Target, an archaeal protein with a ribosomal protein eL8/eL30/eS12/Gadd45 domain: MAKKKVSERAMQIRKLLVANKLVVGAERTVKALRNGKLSEIMVSATCADSTIERLDKYAKFSGVNVKKLRMPSDELGVVCKKPFAISVLGVLKGK

Starting binder, a nanobody numbered sequentially along its chain: DVQLQASGGGSVQAGGSLRLSCVASQNIAGWNVLGWYRQVPGSQRERVALILGKNLFYAGSVEGRFTISRDNAKNSIYLQMNNLKPEDSAVYYCRAYDGRAYWGQGTQVTVSS

Predicted starting complex, target first:
């Protein structure tokens, strides 16, 4: 599949990480979503059904975009430089 | 209670196509989470395709060959399966979620070499 597209998304994620604009993990993302702090949510290709359903519960009424990532959770963990798999990222509202 | 009725399964030769349908007993136009799953006897049910709002997700094993879609006017969810392989043989279940999960009864797909 298109490595260039995965590379662009990975670079975008790393830029947000350096800028402290990312919330890492499903629980932290749901909390930030409930508190109105997010502009966007990204989910890995392997994100579990229960996690997707929790996100939908809050995101569908908030107007927050939920975007699919093509990479699986273990690859997303590597992109975020974490020692664990990541299934959900939240993007904090900008300044 | 929402009832989901799955159909369209059958026997087909490898390389063939099938279109599965799942009709809901109620209006599902506002529902954001819809999917197709499959199960081979002795294995856990696996997610094959998912609609989450405007986003479509596919298992790696079916990407490029399967297409999930919906027709809100017909309260229906579809799975177009092209270039079928013997490995795709399974019982296929539709699933819809709105506060709780609802499952179809399943439809058998058998792909012979």
């Amino acid at each position: 599949m298109a490595k260039k597209k995965v590379s662009e998304r990975a670079m975008q994620i790393r830029k947000l990480l350096v800028a402290n604009k990312l919330v890492v993990g499903a629980e932290r993302t749901v909390k930030a979503l409930r508190n109105g702090k997010l502009s966007e949510i990204m989910v890995s290709a392997t994100c579990a059904d229960s996690t997707i359903e929790r996100l939908d519960k809050y995101a569908k009424f908030s107007g927050v975009n939920v975007k699919k990532l093509r990479m699986p959770s273990d690859e997303l963990g590597v992109v975020c430089k974490k020692p664990f798999a990541i299934s959900v990222l939240g993007v904090l509202k900008g300044k | 209670d929402v009832q989901l009725q799955a159909s369209g399964g059958g026997s087909v030769q490898a390389g063939g196509s099938l279109r599965l349908s799942c009709v809901a007993s109620q209006n599902i136009a506002g529902w954001n989470v819809l999917g197709w799953y499959r199960q081979v006897p002795g294995s856990q049910r696996e997610r094959v395709a998912l609609i989450l709002g405007k986003n479509l997700f596919y298992a790696g094993s079916v990407e490029g060959r399967f297409t999930i879609s919906r027709d809100n006017a017909k309260n229906s969810i579809y799975l177009q399966m092209n270039n079928l392989k013997p490995e795709d043989s399974a019982v296929y279940y539709c699933r819809a979620y709105d506060g709780r999960a609802y499952w179809g009864q399943g439809t058998q797909v058998t792909v012979s070499s």

The target site centers on a helix bearing I52, the acidic D49, E53 and D56, and the basic K60. Beside it lie a loop from S44 to A48 and strands carrying V43, V66, K67 and K68. The binder meets this surface with all three CDR loops and part of its framework. Every structure and outcome here comes from computer prediction, with no laboratory measurement behind it.

The first mutant changes N to D at position 32 and L to E at position 56 of the binder: predicted binding is down against the starting design. In CDR1, N32 rests against target D56 and hydrogen-bonds to it, while L56 in CDR2 only grazes target K68. The mutant cannot be placed reliably. An acid facing D56 could be repelled, but either mutation may be responsible.

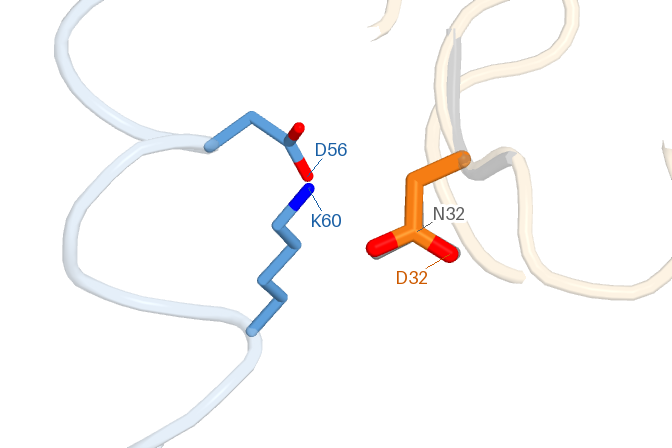
N to D at position 32, overlaid on the earlier pose near target D56 and K60, with the old side chain gray, the new one orange and target residues blue. The close-ups each come from a single predicted structure, whose polar contacts are dashed; only those that persist from model to model count as bonds in the text.

Changing W to F at position 31 gives a binder predicted to be looser than the starting design. This CDR1 tryptophan has no consistent contact with the target, yet the smaller ring leaves the complex uncertain. The contacts do not explain the loss.

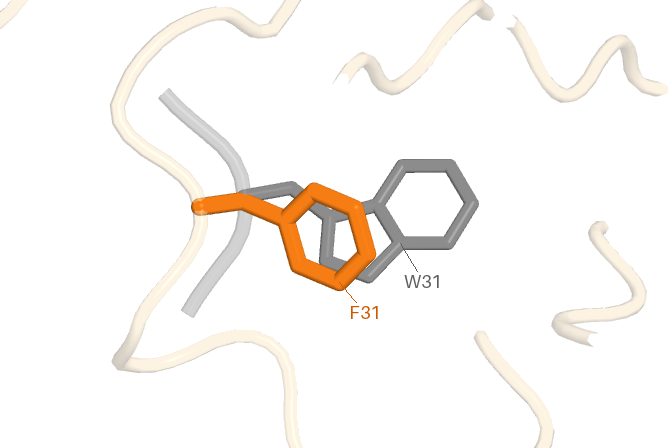
W to F at position 31, with no target residue close enough to draw.

Following N to D at position 55 and F to Y at position 57, modelled binding is reduced. In CDR2, N55 hydrogen-bonds to the backbone of target V66, and F57 lies against target V43 and K68. No dependable arrangement emerges for the mutant. Aspartate lacks the amide's hydrogen-bond donor and tyrosine adds a polar hydroxyl, and either could be costly.

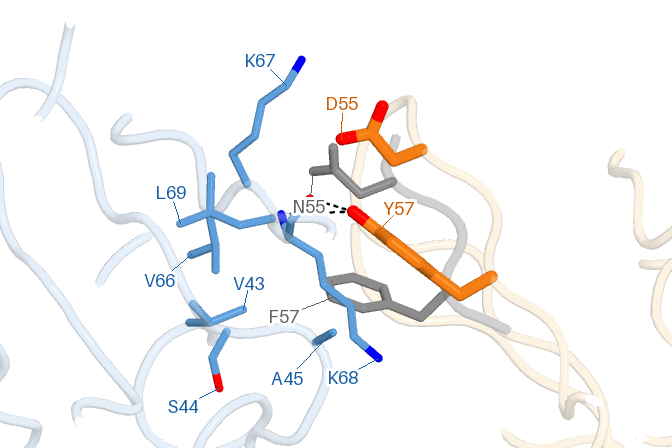
N to D at position 55 and F to Y at position 57, near target V43 to A45 and V66 to L69.

The computed verdict on F to E at position 57 is reduced binding. An acid might seem a good partner for target K68, but the mutant finds no convincing fit. The ring's nonpolar contact with target V43 and K68 probably matters more than a possible charge pair.

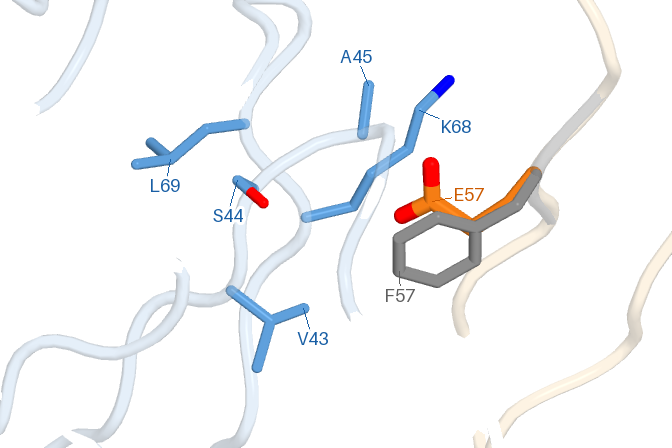
F to E at position 57, overlaid on the earlier pose near target V43, A45 and K68.

Should D to E at position 98 and R to Q at position 100 be made, recognition of the target is expected to improve. In CDR3, E98 keeps the salt bridge that D98 makes with target K60, although it also comes near the like charge of target D56. Position 100 has no lasting target contact before or after, and binder F57 gains contact with target A45. Glutamate's longer reach may help, but the two mutations share the credit. Both carry forward, and this mutant becomes the current lead.

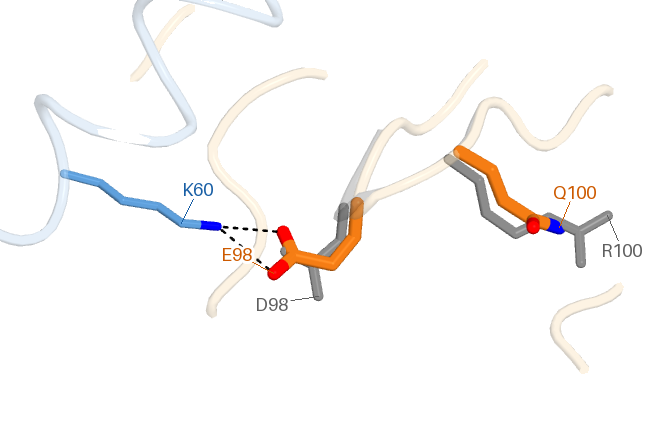
D to E at position 98 and R to Q at position 100, with target K60.

After E to T at position 98, the binder is predicted to bind far more loosely than the current lead, and its placement becomes unclear. Short, neutral threonine cannot make the salt bridge to target K60. That loss presumably outweighs any relief from repulsion by target D56.

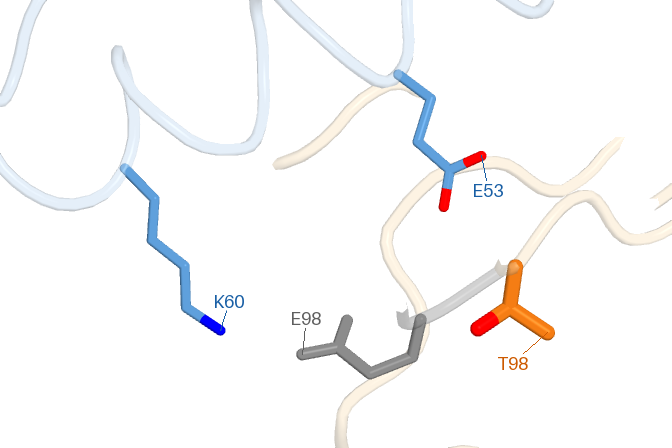
E to T at position 98, with target E53 and K60.

With L to V at position 52 and Y to N at position 97, predicted binding is sharply down. Binder L52, in CDR2, sits against target I52, and binder Y97, in CDR3, against target E53. Both replacements are smaller, and the model cannot settle on a complex. Thinner coverage of the helix is a plausible cause, though the two effects cannot be separated.

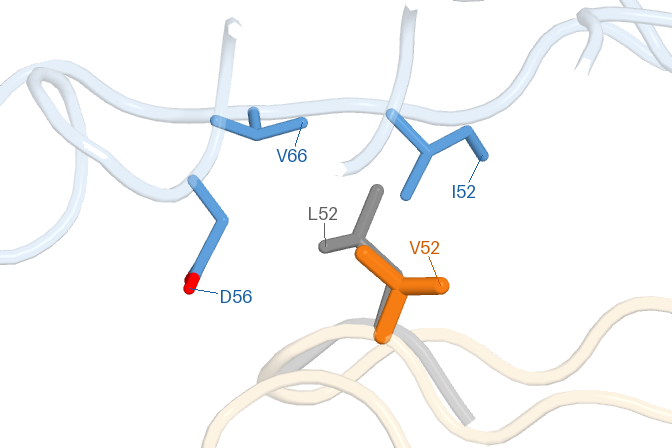
L to V at position 52, overlaid on the earlier pose near target I52, D56 and V66.

A mutant with L to N at position 52 and F to P at position 57 is modelled as much looser than the current lead. It gives up the leucine touching target I52 and the ring touching target V43, A45 and K68, and has no well-defined binding mode. Asparagine brings polarity to a nonpolar contact and proline constrains the backbone, so both are suspect.

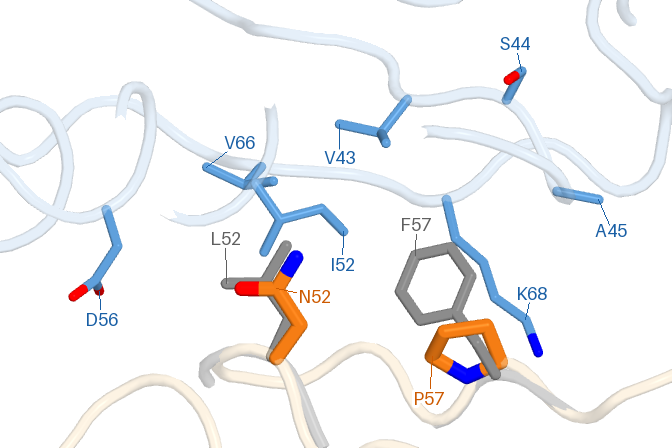
L to N at position 52 and F to P at position 57, overlaid on the earlier pose near target V43, A45, I52 and K68.

Following L to F at position 50 and Y to S at position 97, computed binding is greatly reduced. L50 in CDR2 is another partner of target I52, and Y97 covers target E53. The new contacts cannot be read with confidence. A ring may crowd position 50, or serine may be too small to replace the tyrosine.

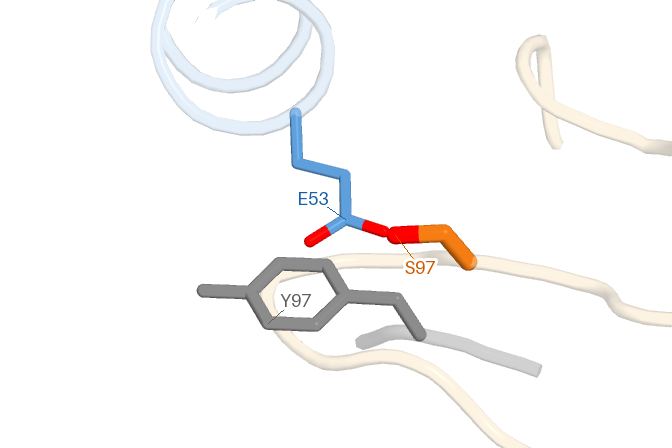
Y to S at position 97, with target E53.

The predicted verdict on E to Q at position 98 is much weaker binding, with no reliable docking. Glutamine keeps nearly the size and shape of glutamate while removing its charge. Together with the threonine result, this suggests that the charge pairing with target K60 is what counts here.

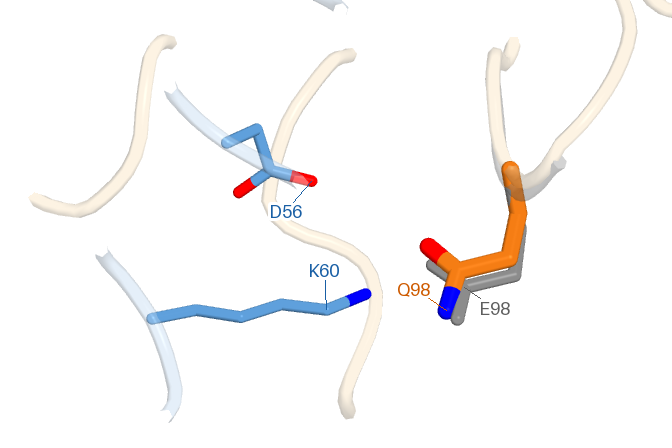
E to Q at position 98, overlaid on the earlier pose near target D56 and K60.

Should L to I at position 56 be made, recognition is expected to deteriorate severely. In the current lead, L56 hydrogen-bonds to target K68 through its backbone, which isoleucine could also do, yet the mutant's position on the target is unresolved. Branching close to the backbone might disturb the loop, but the contacts offer no clear explanation.

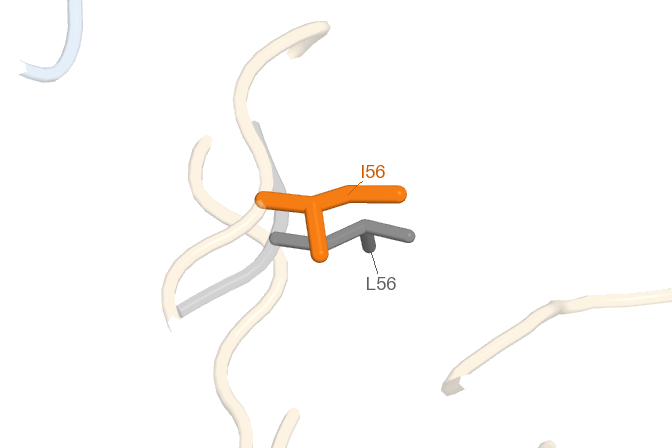
L to I at position 56, with no target residue close enough to draw.

After F to T at position 57, the modelled binder holds far more loosely and has no trustworthy fit. Threonine is probably too small to span target V43, A45 and K68. As with glutamate, losing the broad nonpolar ring appears to be the problem.

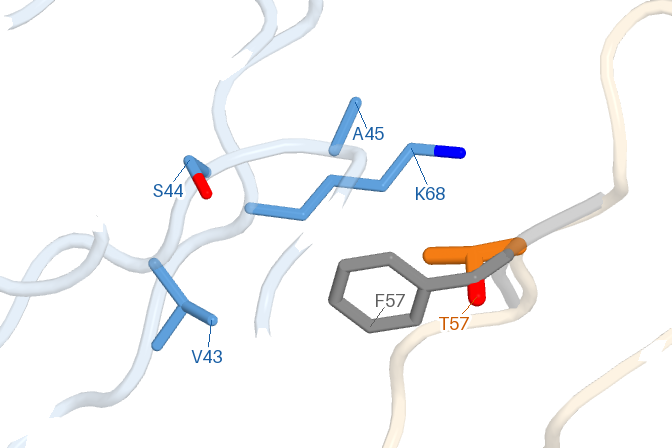
F to T at position 57, overlaid on the earlier pose near target V43, A45 and K68.

With V to I at position 33, predicted binding is sharply up. This CDR1 valine touches target I52 and D56, and isoleucine keeps both while reaching E53 as well. Binder N32 and L52 also gain close contact with target D56. One extra carbon seems to fill space against the helix and seat the neighboring residues more snugly. I33 joins the current lead.

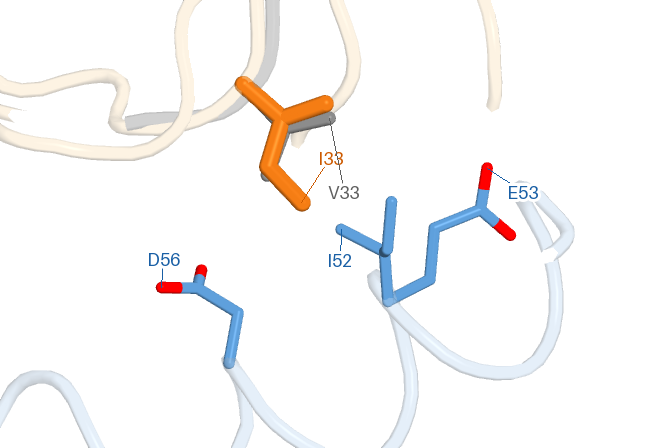
V to I at position 33, with target I52, E53 and D56.

Changing R to Y at position 95 and Y to K at position 97 gives a binder predicted to be far looser than the current lead. In CDR3, R95 forms salt bridges with target D49 and E53, while Y97 lies against E53. The mutant adopts no credible pose. Moving the positive charge to position 97 apparently does not replace this arrangement, though neither mutation is tested alone.

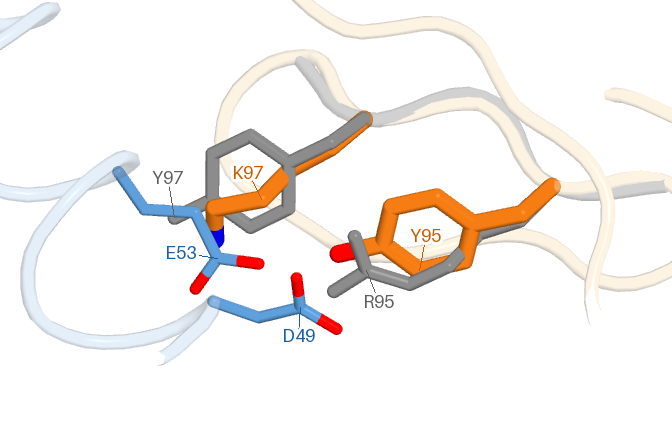
R to Y at position 95 and Y to K at position 97, overlaid on the earlier pose near target D49 and E53.

Following L to H at position 50, modelled binding is greatly reduced. Leucine's contact with target I52 gives way to an uncertain interface. Like the earlier phenylalanine, histidine puts a rigid ring where an aliphatic chain may fit better, and it is more polar too.

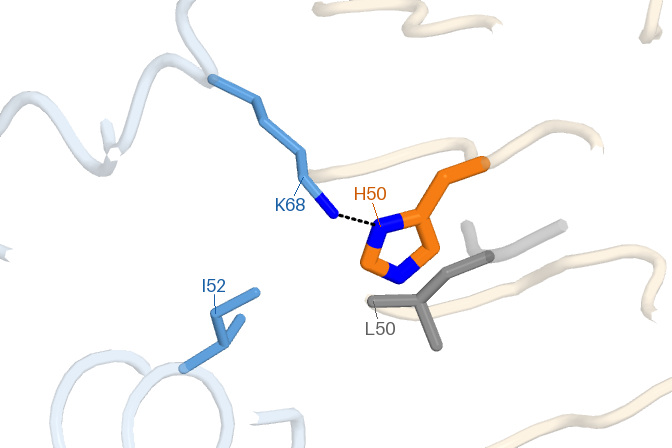
L to H at position 50, with target I52 and K68.

The computed verdict on L to F at position 52 is improved binding. The ring keeps leucine's contacts with target I52 and D56 and extends to V66. Binder F57 now reaches target I52 while L50 loses touch with it, and E98 again lies near target D56. A larger nonpolar side chain seems to bridge helix and strand, which fits the losses seen in mutants carrying valine or asparagine here. F52 is kept in the current lead.

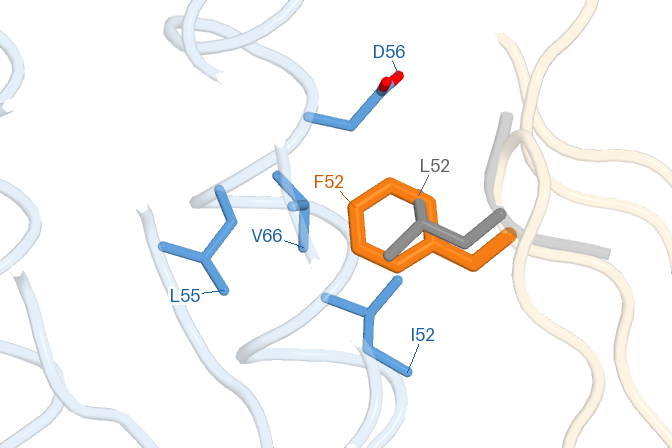
L to F at position 52, with target I52, L55, D56 and V66.

Should N to D at position 55 be made alone, recognition is expected to deteriorate severely. In the current lead, N55 hydrogen-bonds to the backbone of target V66 and K68 and rests against K67 and K68. Aspartate retains only the contact with K68. Binder F57 also loses target I52, and E98 moves away from target D56. The amide's ability to donate hydrogen bonds probably matters more than placing an acid near the lysines.

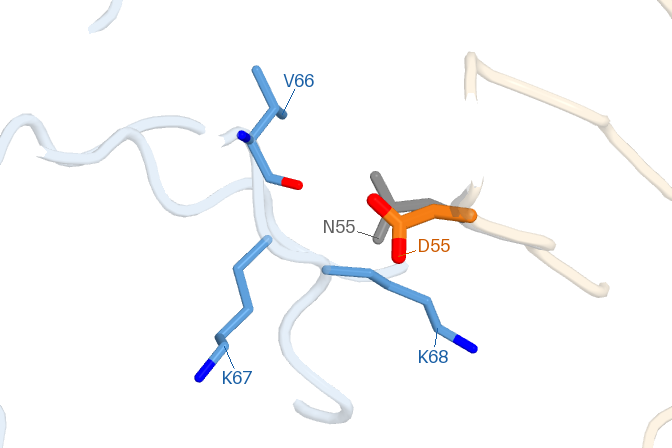
N to D at position 55, with target V66, K67 and K68.

The best design overall carries I33, F52, E98 and Q100. It has a confidently modelled interface and is predicted to bind far better than the starting nanobody.

Its sequence: DVQLQASGGGSVQAGGSLRLSCVASQNIAGWNILGWYRQVPGSQRERVALIFGKNLFYAGSVEGRFTISRDNAKNSIYLQMNNLKPEDSAVYYCRAYEGQAYWGQGTQVTVSS

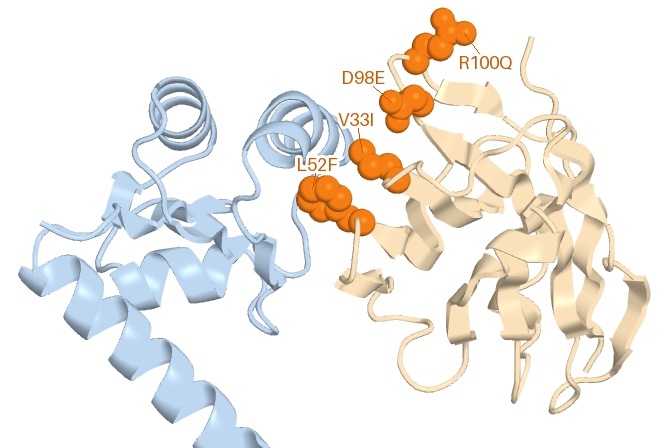
The final complex, with the target pale blue, the binder pale orange and the side chains that differ from the start as orange spheres.

The predictions favor a binder that covers target I52 and its surroundings with generous nonpolar side chains: isoleucine at position 33 against the helix, phenylalanine at 52 reaching V66, and phenylalanine at 57 across V43, A45, I52 and K68. Around this core, they favor an acid at 98 for target K60 and an amide at 55 for the backbone of V66 and K68.

The best model also retains binder N32 against target D56, R95 and Y97 against E53, and framework Y37 and R47 against D49, although none of these is tested alone. The changes to avoid, by these predictions, are a neutral residue at 98, aspartate at 55, small or polar residues at 52 and 57, and histidine or possibly other rings at 50. Binder W31 and L56 are best left in place, since even conservative swaps there weaken computed binding.